The starting design was a 70-residue helical minibinder that laid its first two helices, and the loop between them, across the strands of the YtkA-like protein from Marininema.

Target sequence: MVRSEWKRWGTLCLIATGLLLLTACGSAQDTKEKDQSKDQKQMKQDNKLQVDLMTNPEKIKAGKPAQVHAMIMQKGKPVNDADRVRFDIWPKGEDGKKESLKTKRMDDGMYVAKKTFKKAGKYEVMYHVTARGAHAMDSKTITVRP

Starting binder sequence: SELENLLEMYLKLFKYFIKYNKDGDQSDEEIIENVVKRLKRQLKDVSEEEKEKVIKKLKEEMKEYLKKIN

Structure prediction before any mutation:
């Protein structure tokens, strides 16, 4: 019973695969859908704002002047025409102490805010970028040393 | 190209970090390491051969800049 079906359906599997390809021709709409989805995904990646958030100095000491710096790019090119670039900074776990900093636009996609952190500890830094009809927002933890 | 643009952007970032860190809390070498690290993160999807070329070029340009201002 099972053994004779094994030998025949081995060949039938190849034929059924061919029929699935014909169904896949009807699923060419699915292939078209995948191609559209693939194009949308690629277009989103190409147009996505890329933000590199950093500090200067990299190792921040409490009581010393520091800069919070965002480098903003799109498709590997600097974004010099952002509509808004702002940082929100708060001690980790103390969201009620949020401070908002406006940035100064520099050259070549660079946006900078000055801050002296009075207390050592860990801080969350969230950037808010609006540029070219897009919005980018994310946060990073930084450490301020004694 | 995209790689050339990234190289230019990170070289200018380096120049800004050098200028703004006149108080000496960081050494020039620390700034170099930070900027190189940042560019490397932007090159994750780039071949190792191309990555090495871009990083080498950046380091050369940073060294030349430091020679000019010293």
């Amino acid at each position: 019973m099972v053994r004779s079906e094994w030998k025949r359906w081995g060949t039938l599997c190849l034929i059924a695969t061919g029929l699935l390809l014909l169904t896949a021709c009807g699923s060419a709409q699915d292939t078209k859908e995948k191609d559209q989805s693939k194009d949308q995904k690629q277009m989103k990646q190409d147009n996505k704002l890329q933000v590199d958030l950093m500090t200067n100095p990299e190792k921040i000491k409490a009581g010393k002047p520091a800069q919070v710096h965002a480098m903003i790019m799109q498709k590997g090119k600097p974004v010099n025409d952002a509509d808004r670039v702002r940082f929100d900074i708060w001690p980790k776990g103390e969201d009620g102490k949020k401070e908002s900093l406006k940035t100064k636009r520099m050259d070549d996609g660079m946006y900078v805010a000055k801050k002296t952190f009075k207390k050592a500890g860990k801080y969350e830094v969230m950037y808010h970028v609006t540029a070219r009809g897009a919005h980018a927002m994310d946060s990073k933890t930084i450490t301020v040393r004694p | 190209s995209e790689l050339e643009n990234l190289l230019e952007m990170y070289l200018k970032l380096f120049k800004y970090f050098i200028k703004y860190n006149k108080d000496g809390d960081q050494s020039d070498e620390e700034i170099i390491e930070n900027v190189v690290k940042r560019l490397k993160r932007q090159l994750k999807d780039v071949s190792e051969e191309e990555k090495e070329k871009v990083i080498k070029k950046l380091k050369e340009e940073m060294k030349e800049y430091l020679k000019k201002i010293n």

From the binder's first helix, Met9, Leu13 and Phe17 covered a methionine-rich patch that included target Met54, Met71, Met73 and Met110. Around it, binder Lys12, Lys37 and Arg38 paired with target Asp108, Glu58 and Asp52, respectively. All structures here were computed, so every effect on binding is a prediction rather than a measurement.

## Mutant 1: K37N

In the binder's second helix, K37N replaced the lysine that formed a salt bridge with target Glu58. The predicted effect on affinity was detrimental, and the starting design remained the running best. Asn37 made no lasting target contact, probably because a short, neutral amide could not match lysine's reach and charge.

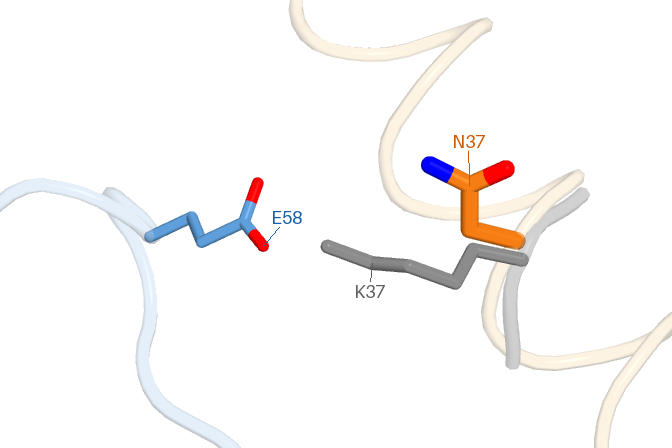
K37N beside target Glu58, with the old side chain gray, the new one orange and the target residue blue. The close-ups each come from a single predicted structure, whose polar contacts are dashed; a bond that most other predictions lack is treated as absent in the text.

## Mutant 2: M9W

M9W replaced the first-helix methionine that rested against target Met71, Met73 and Pro78. For this mutant, the computed affinity declined steeply, and it was set aside. No reliable binding arrangement emerged, leaving the new contacts unknown. A rigid indole may have been too bulky for a space that suited flexible methionine.

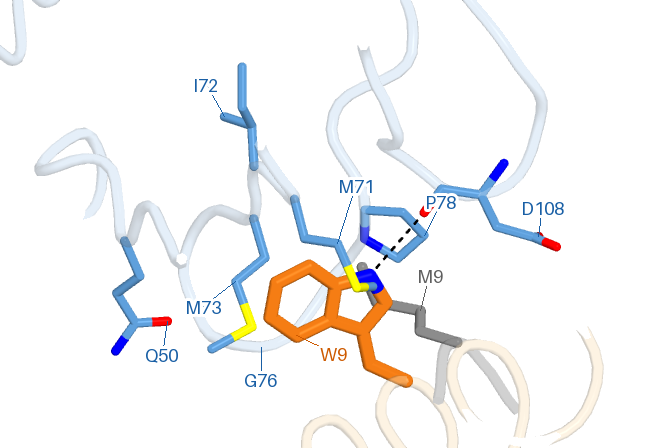
M9W with target Met71, Met73, Pro78 and neighboring residues.

## Mutant 3: K12E

K12E reversed the charge of the first-helix lysine that lay against target Asp108 in a salt bridge. With this replacement, the target was predicted to find the binder a far looser partner. Glu12 still touched Asp108, so an attraction had presumably become a repulsion. The running best kept its lysine.

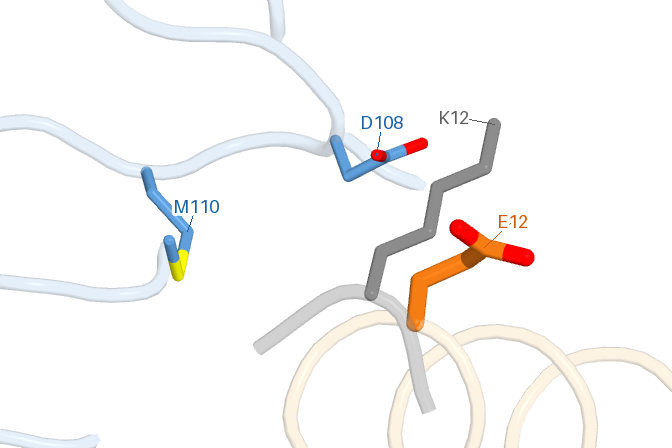
K12E with target Asp108 and Met110.

## Mutant 4: L13F

L13F put an aromatic ring where the binder's leucine nestled among target Met54, Met71 and Met110. The modelled effect on affinity was strongly detrimental, so leucine stayed. Phe13 kept the first two methionines but lost Met110. Elsewhere, binder Tyr16 left target Met106 and binder Gln26 lost its hydrogen bond to target Asn56, while binder Asn5 gained contacts with a target loop. These scattered changes suggested that the ring could not fit without disturbing the wider interface.

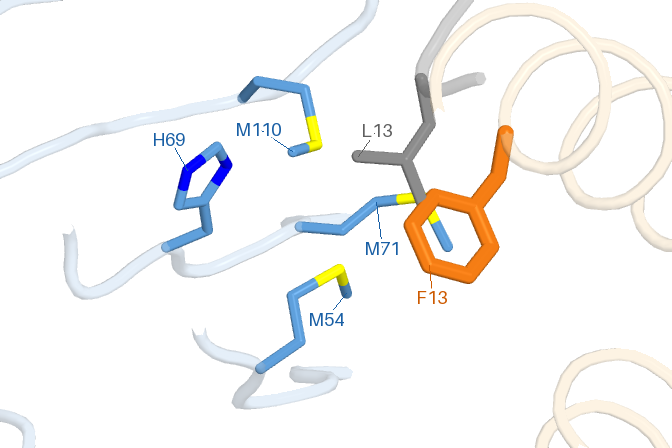
L13F with target Met54, His69, Met71 and Met110.

## Mutant 5: K12W

K12W exchanged the binder's salt-bridge partner for target Asp108 for a large, neutral side chain. Predicted affinity fell sharply, and the running best was unchanged. The mutant could not be placed on the target with confidence. Since glutamate had also fared badly here, loss of the positive charge was a plausible common cause.

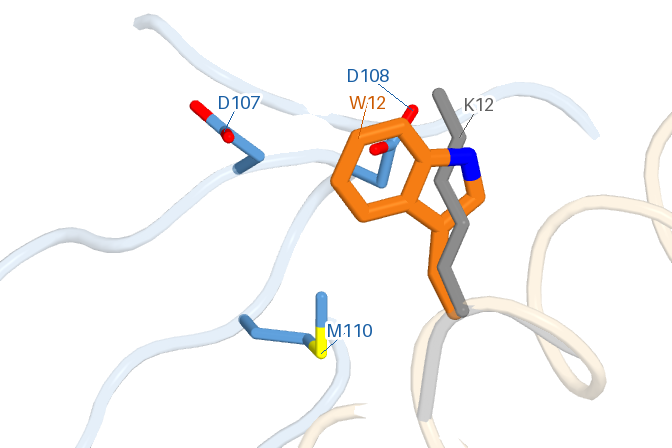
K12W laid onto the earlier design's pose, with target Asp107, Asp108 and Met110.

## Mutant 6: E2K, F17L and Q42N

E2K, F17L and Q42N were made together. Binder Glu2 had touched target Gly76, Phe17 had covered target Met54, Asn56 and His69, and Gln42 had met target Met73. The target was expected to find this mutant a looser partner, and none of the replacements was kept. Lys2 still touched Gly76, but Leu17 retained only Asn56, Asn42 merely grazed target Asp52, and binder Leu13 lost target Met110. Thinner packing was a likely cause, although no single replacement could be blamed.

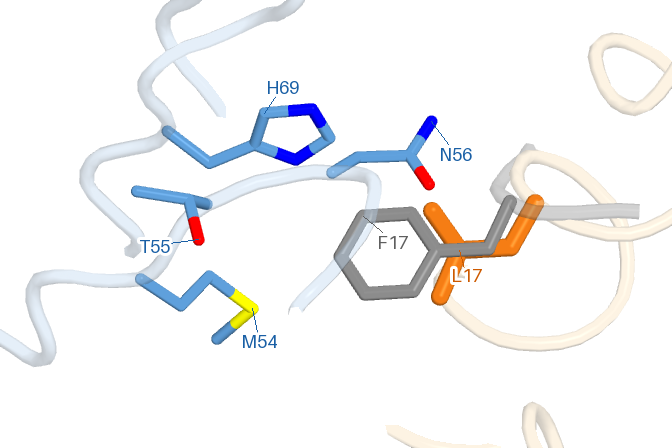
F17L with target Met54, Thr55, Asn56 and His69.

## Mutant 7: N34Y

N34Y enlarged a second-helix residue that had touched only target Glu58. The predicted effect on affinity was beneficial, and this mutant became the running best. Tyr34 lay against target Thr55 and Glu58 and hydrogen-bonded to the Thr55 backbone. The binder also shifted: its Asn21 took over from its Gln26 in bonding to target Asn56, and its Glu8 approached the like-charged target Asp108. Tyrosine probably helped by combining a broad packing surface with a polar tip.

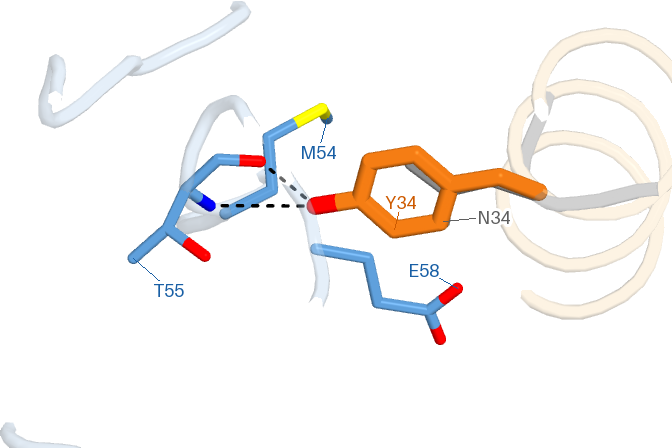
N34Y with target Met54, Thr55 and Glu58, the old binder laid onto the new pose.

## Mutant 8: K37R, V46T and K53E

K37R altered the binder's partner for target Glu58, while V46T and K53E changed loop and third-helix residues with no stable target contact. Computed affinity held about steady, so the running best stood. Arg37 preserved the salt bridge, binder Glu53 touched target Trp9, and binder Tyr34 gained target Met54. The result was consistent with either long, positive side chain serving at position 37.

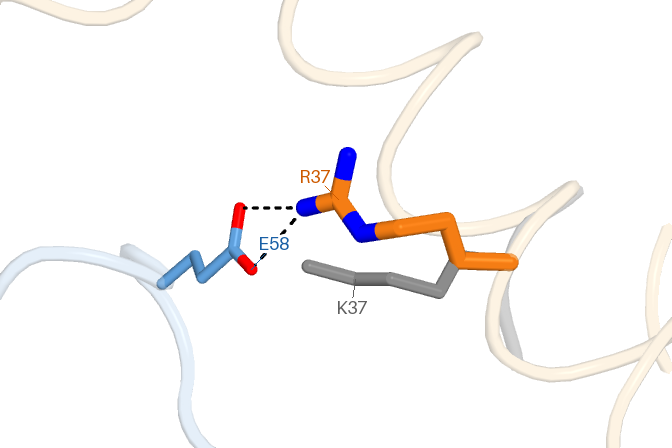
K37R with target Glu58.

## Mutant 9: L6K, K22P and R38H

L6K replaced a leucine touching target Met73, and K22P a loop lysine without a regular partner. R38H replaced an arginine that bridged to target Asp52 and touched target Met54, but lay near the target's positive Lys140. The target was predicted to find this binder a tighter partner, and all three replacements joined Tyr34 in the running best.

Lys6 still reached Met73, while Pro22 settled against target Asn56 and Pro65. Nearby, the backbone of binder Tyr20 bonded to Asn56 in place of binder Asn21, and binder Asp23 met target Pro57 and Lys64. His38 hydrogen-bonded to Asp52 and kept Met54 without the charge conflict. Better loop seating and reduced repulsion may both have helped, but their contributions were not separated.

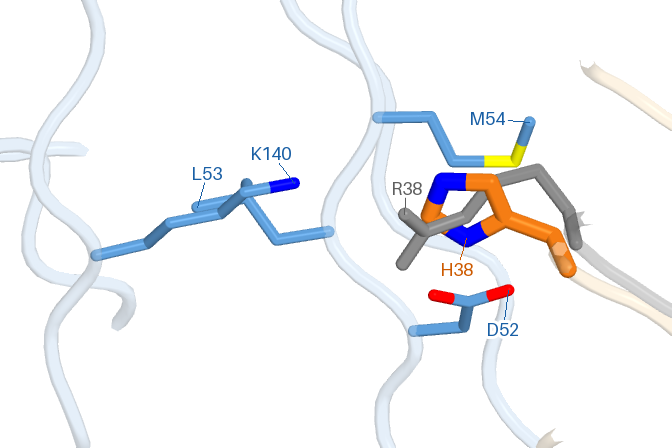
R38H with target Asp52, Leu53, Met54 and Lys140.

## Mutant 10: Y34R

Y34R replaced the binder tyrosine that now touched target Met54 and Glu58 and bonded to the target's Thr55 backbone. The expected effect on affinity was detrimental, so tyrosine was retained. Arg34 kept the hydrogen bond and the Glu58 contact but lost Met54. Binder Lys37 also lost its salt bridge, and the binder's loop gave up some packing. Apparently the hydrogen bond alone could not substitute for the aromatic ring.

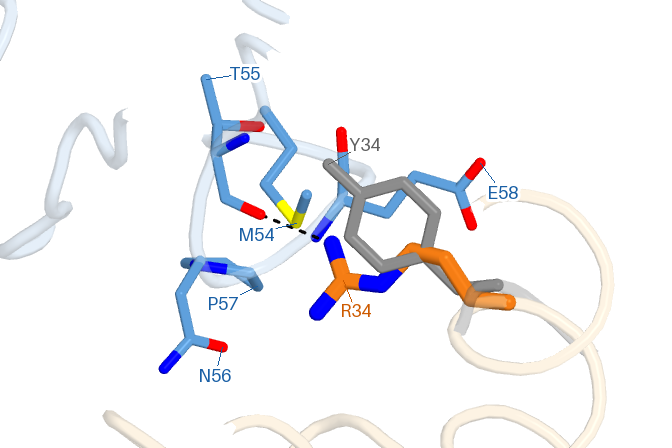
Y34R with target Met54, Thr55, Asn56, Pro57 and Glu58.

## Mutant 11: Y10F, P22R and R41I

Y10F removed the binder hydroxyl bonded to target Asp52, P22R replaced the proline against target Asn56 and Pro65, and R41I removed a positive charge near target Lys140. For this mutant, modelled affinity declined, and the set was dropped. Phe10 touched target Met71, neither Arg22 nor Ile41 held a contact, and binder Tyr20 lost its backbone bond to Asn56. The losses seemingly outweighed both the relieved repulsion and a new salt bridge from binder Glu30 to target Lys59.

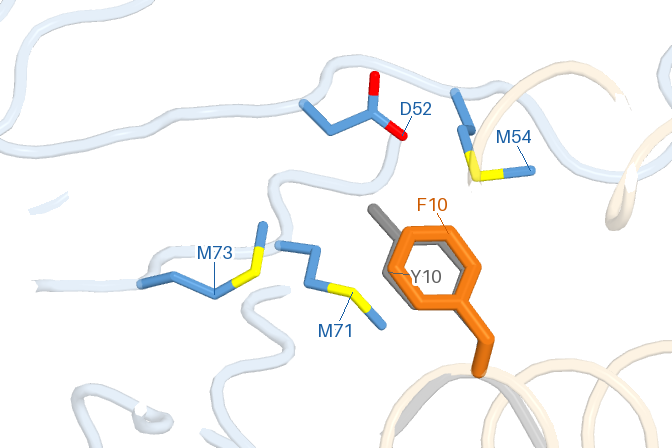
Y10F with target Asp52, Met54, Met71 and Met73.

## Mutant 12: E2S, Y34P and H38E

E2S changed the binder residue touching target Gly76, Y34P the one spanning target Met54, Thr55 and Glu58, and H38E the one engaging target Asp52 and Met54. The target was expected to find this a much looser partner, and the running best stood. Ser2 made no persistent contact, and Pro34 kept only Glu58. Glu38 retained Met54 and bridged to target Lys140, but sat beside the negative Asp52. That repulsion, lost ring packing and proline's tendency to distort helices could each have contributed.

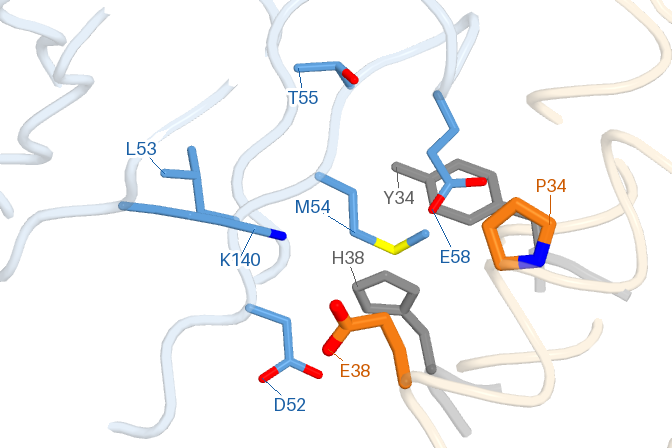
H38E and Y34P with target Asp52, Met54, Thr55, Glu58 and Lys140.

## Mutant 13: Y10F

Y10F, now alone, removed the first-helix hydroxyl that bonded to target Asp52. The computed effect on affinity was detrimental, and Tyr10 stayed. Phe10 only brushed Asp52, and contacts near the binder's amino terminus rearranged. Because the two side chains differ only by the hydroxyl, this result pointed to the value of its hydrogen bond.

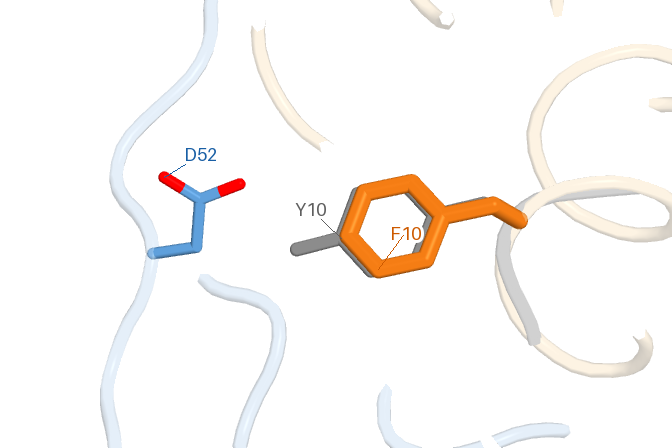
Y10F with target Asp52, the old binder laid onto the new pose.

## Mutant 14: Y20N

Y20N replaced a loop tyrosine that leaned on target Gln67 and bonded through its backbone to target Asn56. Predicted affinity was essentially unchanged, and the replacement was not adopted. Asn20 lost Gln67 but kept the backbone bond, suggesting that the ring contributed little here.

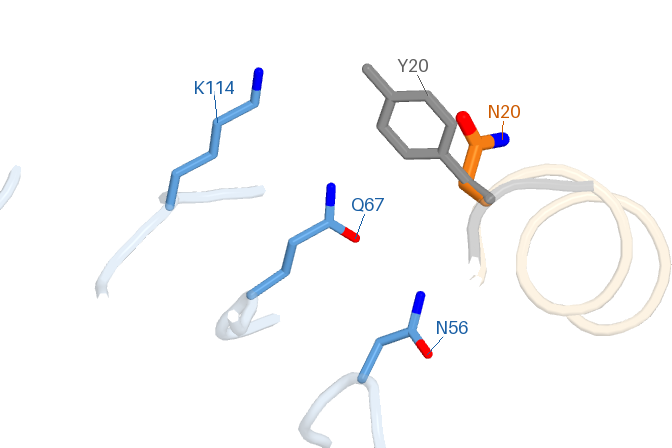
Y20N with target Asn56, Gln67 and Lys114.

## Mutant 15: N5D, Q42M and K57R

N5D replaced an asparagine bonded to the backbone of target Gly76, Q42M a glutamine touching target Asp52 and Met73, and K57R a third-helix lysine with no settled contact. The target was predicted to find this binder about as tight a partner as the running best, which was retained. Asp5 formed a salt bridge with target Lys77, Met42 added target Gln50, and Arg57 remained unengaged. The new contacts may simply have offset the lost hydrogen bond.

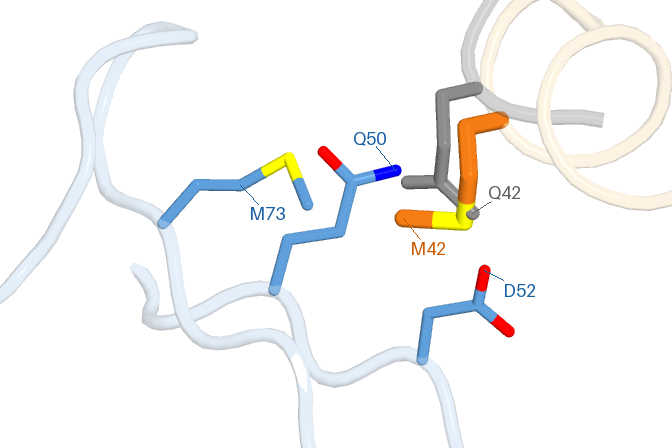
Q42M with target Gln50, Asp52 and Met73.

## Mutant 16: Q42M

Q42M alone replaced the second-helix glutamine lying against target Asp52 and Met73. No appreciable effect on affinity was expected, and glutamine stayed. Met42 again added target Gln50, while binder Asn5 lost its bond to target Gly76. The wider contact apparently brought no net benefit.

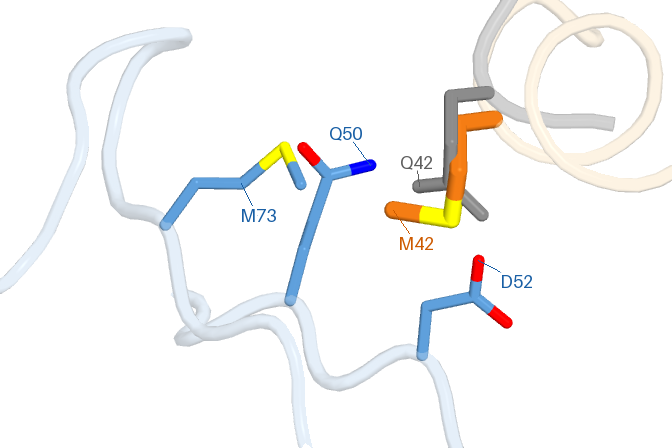
Q42M with target Gln50, Asp52 and Met73.

## The final design and what the target favored

The overall best was mutant 9, carrying L6K, K22P, N34Y and R38H. It was predicted to bind far better than the starting design, and its interface was modelled with confidence.

Final binder sequence: SELENKLEMYLKLFKYFIKYNPDGDQSDEEIIEYVVKHLKRQLKDVSEEEKEKVIKKLKEEMKEYLKKIN

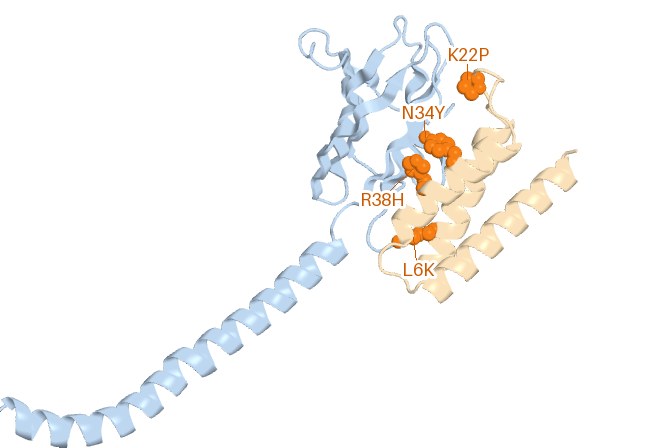
The whole final complex, with the target pale blue, the binder pale orange and the side chains that differ from the start as orange spheres.

The predictions favored a fitted hydrophobic center, with binder Met9, Leu13 and Phe17 over the target's methionines. Larger aromatic residues at 9 or 13 were very costly, whereas the case for keeping Phe17 rested on a combined mutant.

Around that center, they favored positive side chains at binder positions 12 and 37, facing target Asp108 and Glu58. Tyrosine was preferred at 10, where its hydroxyl reached target Asp52, and at 34, where it combined packing with a bond to the target's Thr55 backbone. Binder Lys6, Pro22 and His38 were favored as a group, while positions 20 and 42 tolerated asparagine and methionine, respectively.

The changes to avoid, by these predictions, were crowding the methionine patch, removing the positive charge at 12 or 37, and giving up the hydroxyl at 10 or the ring at 34. Proline within the second helix and an acid beside target Asp52 also looked unfavorable, although they were tried only together.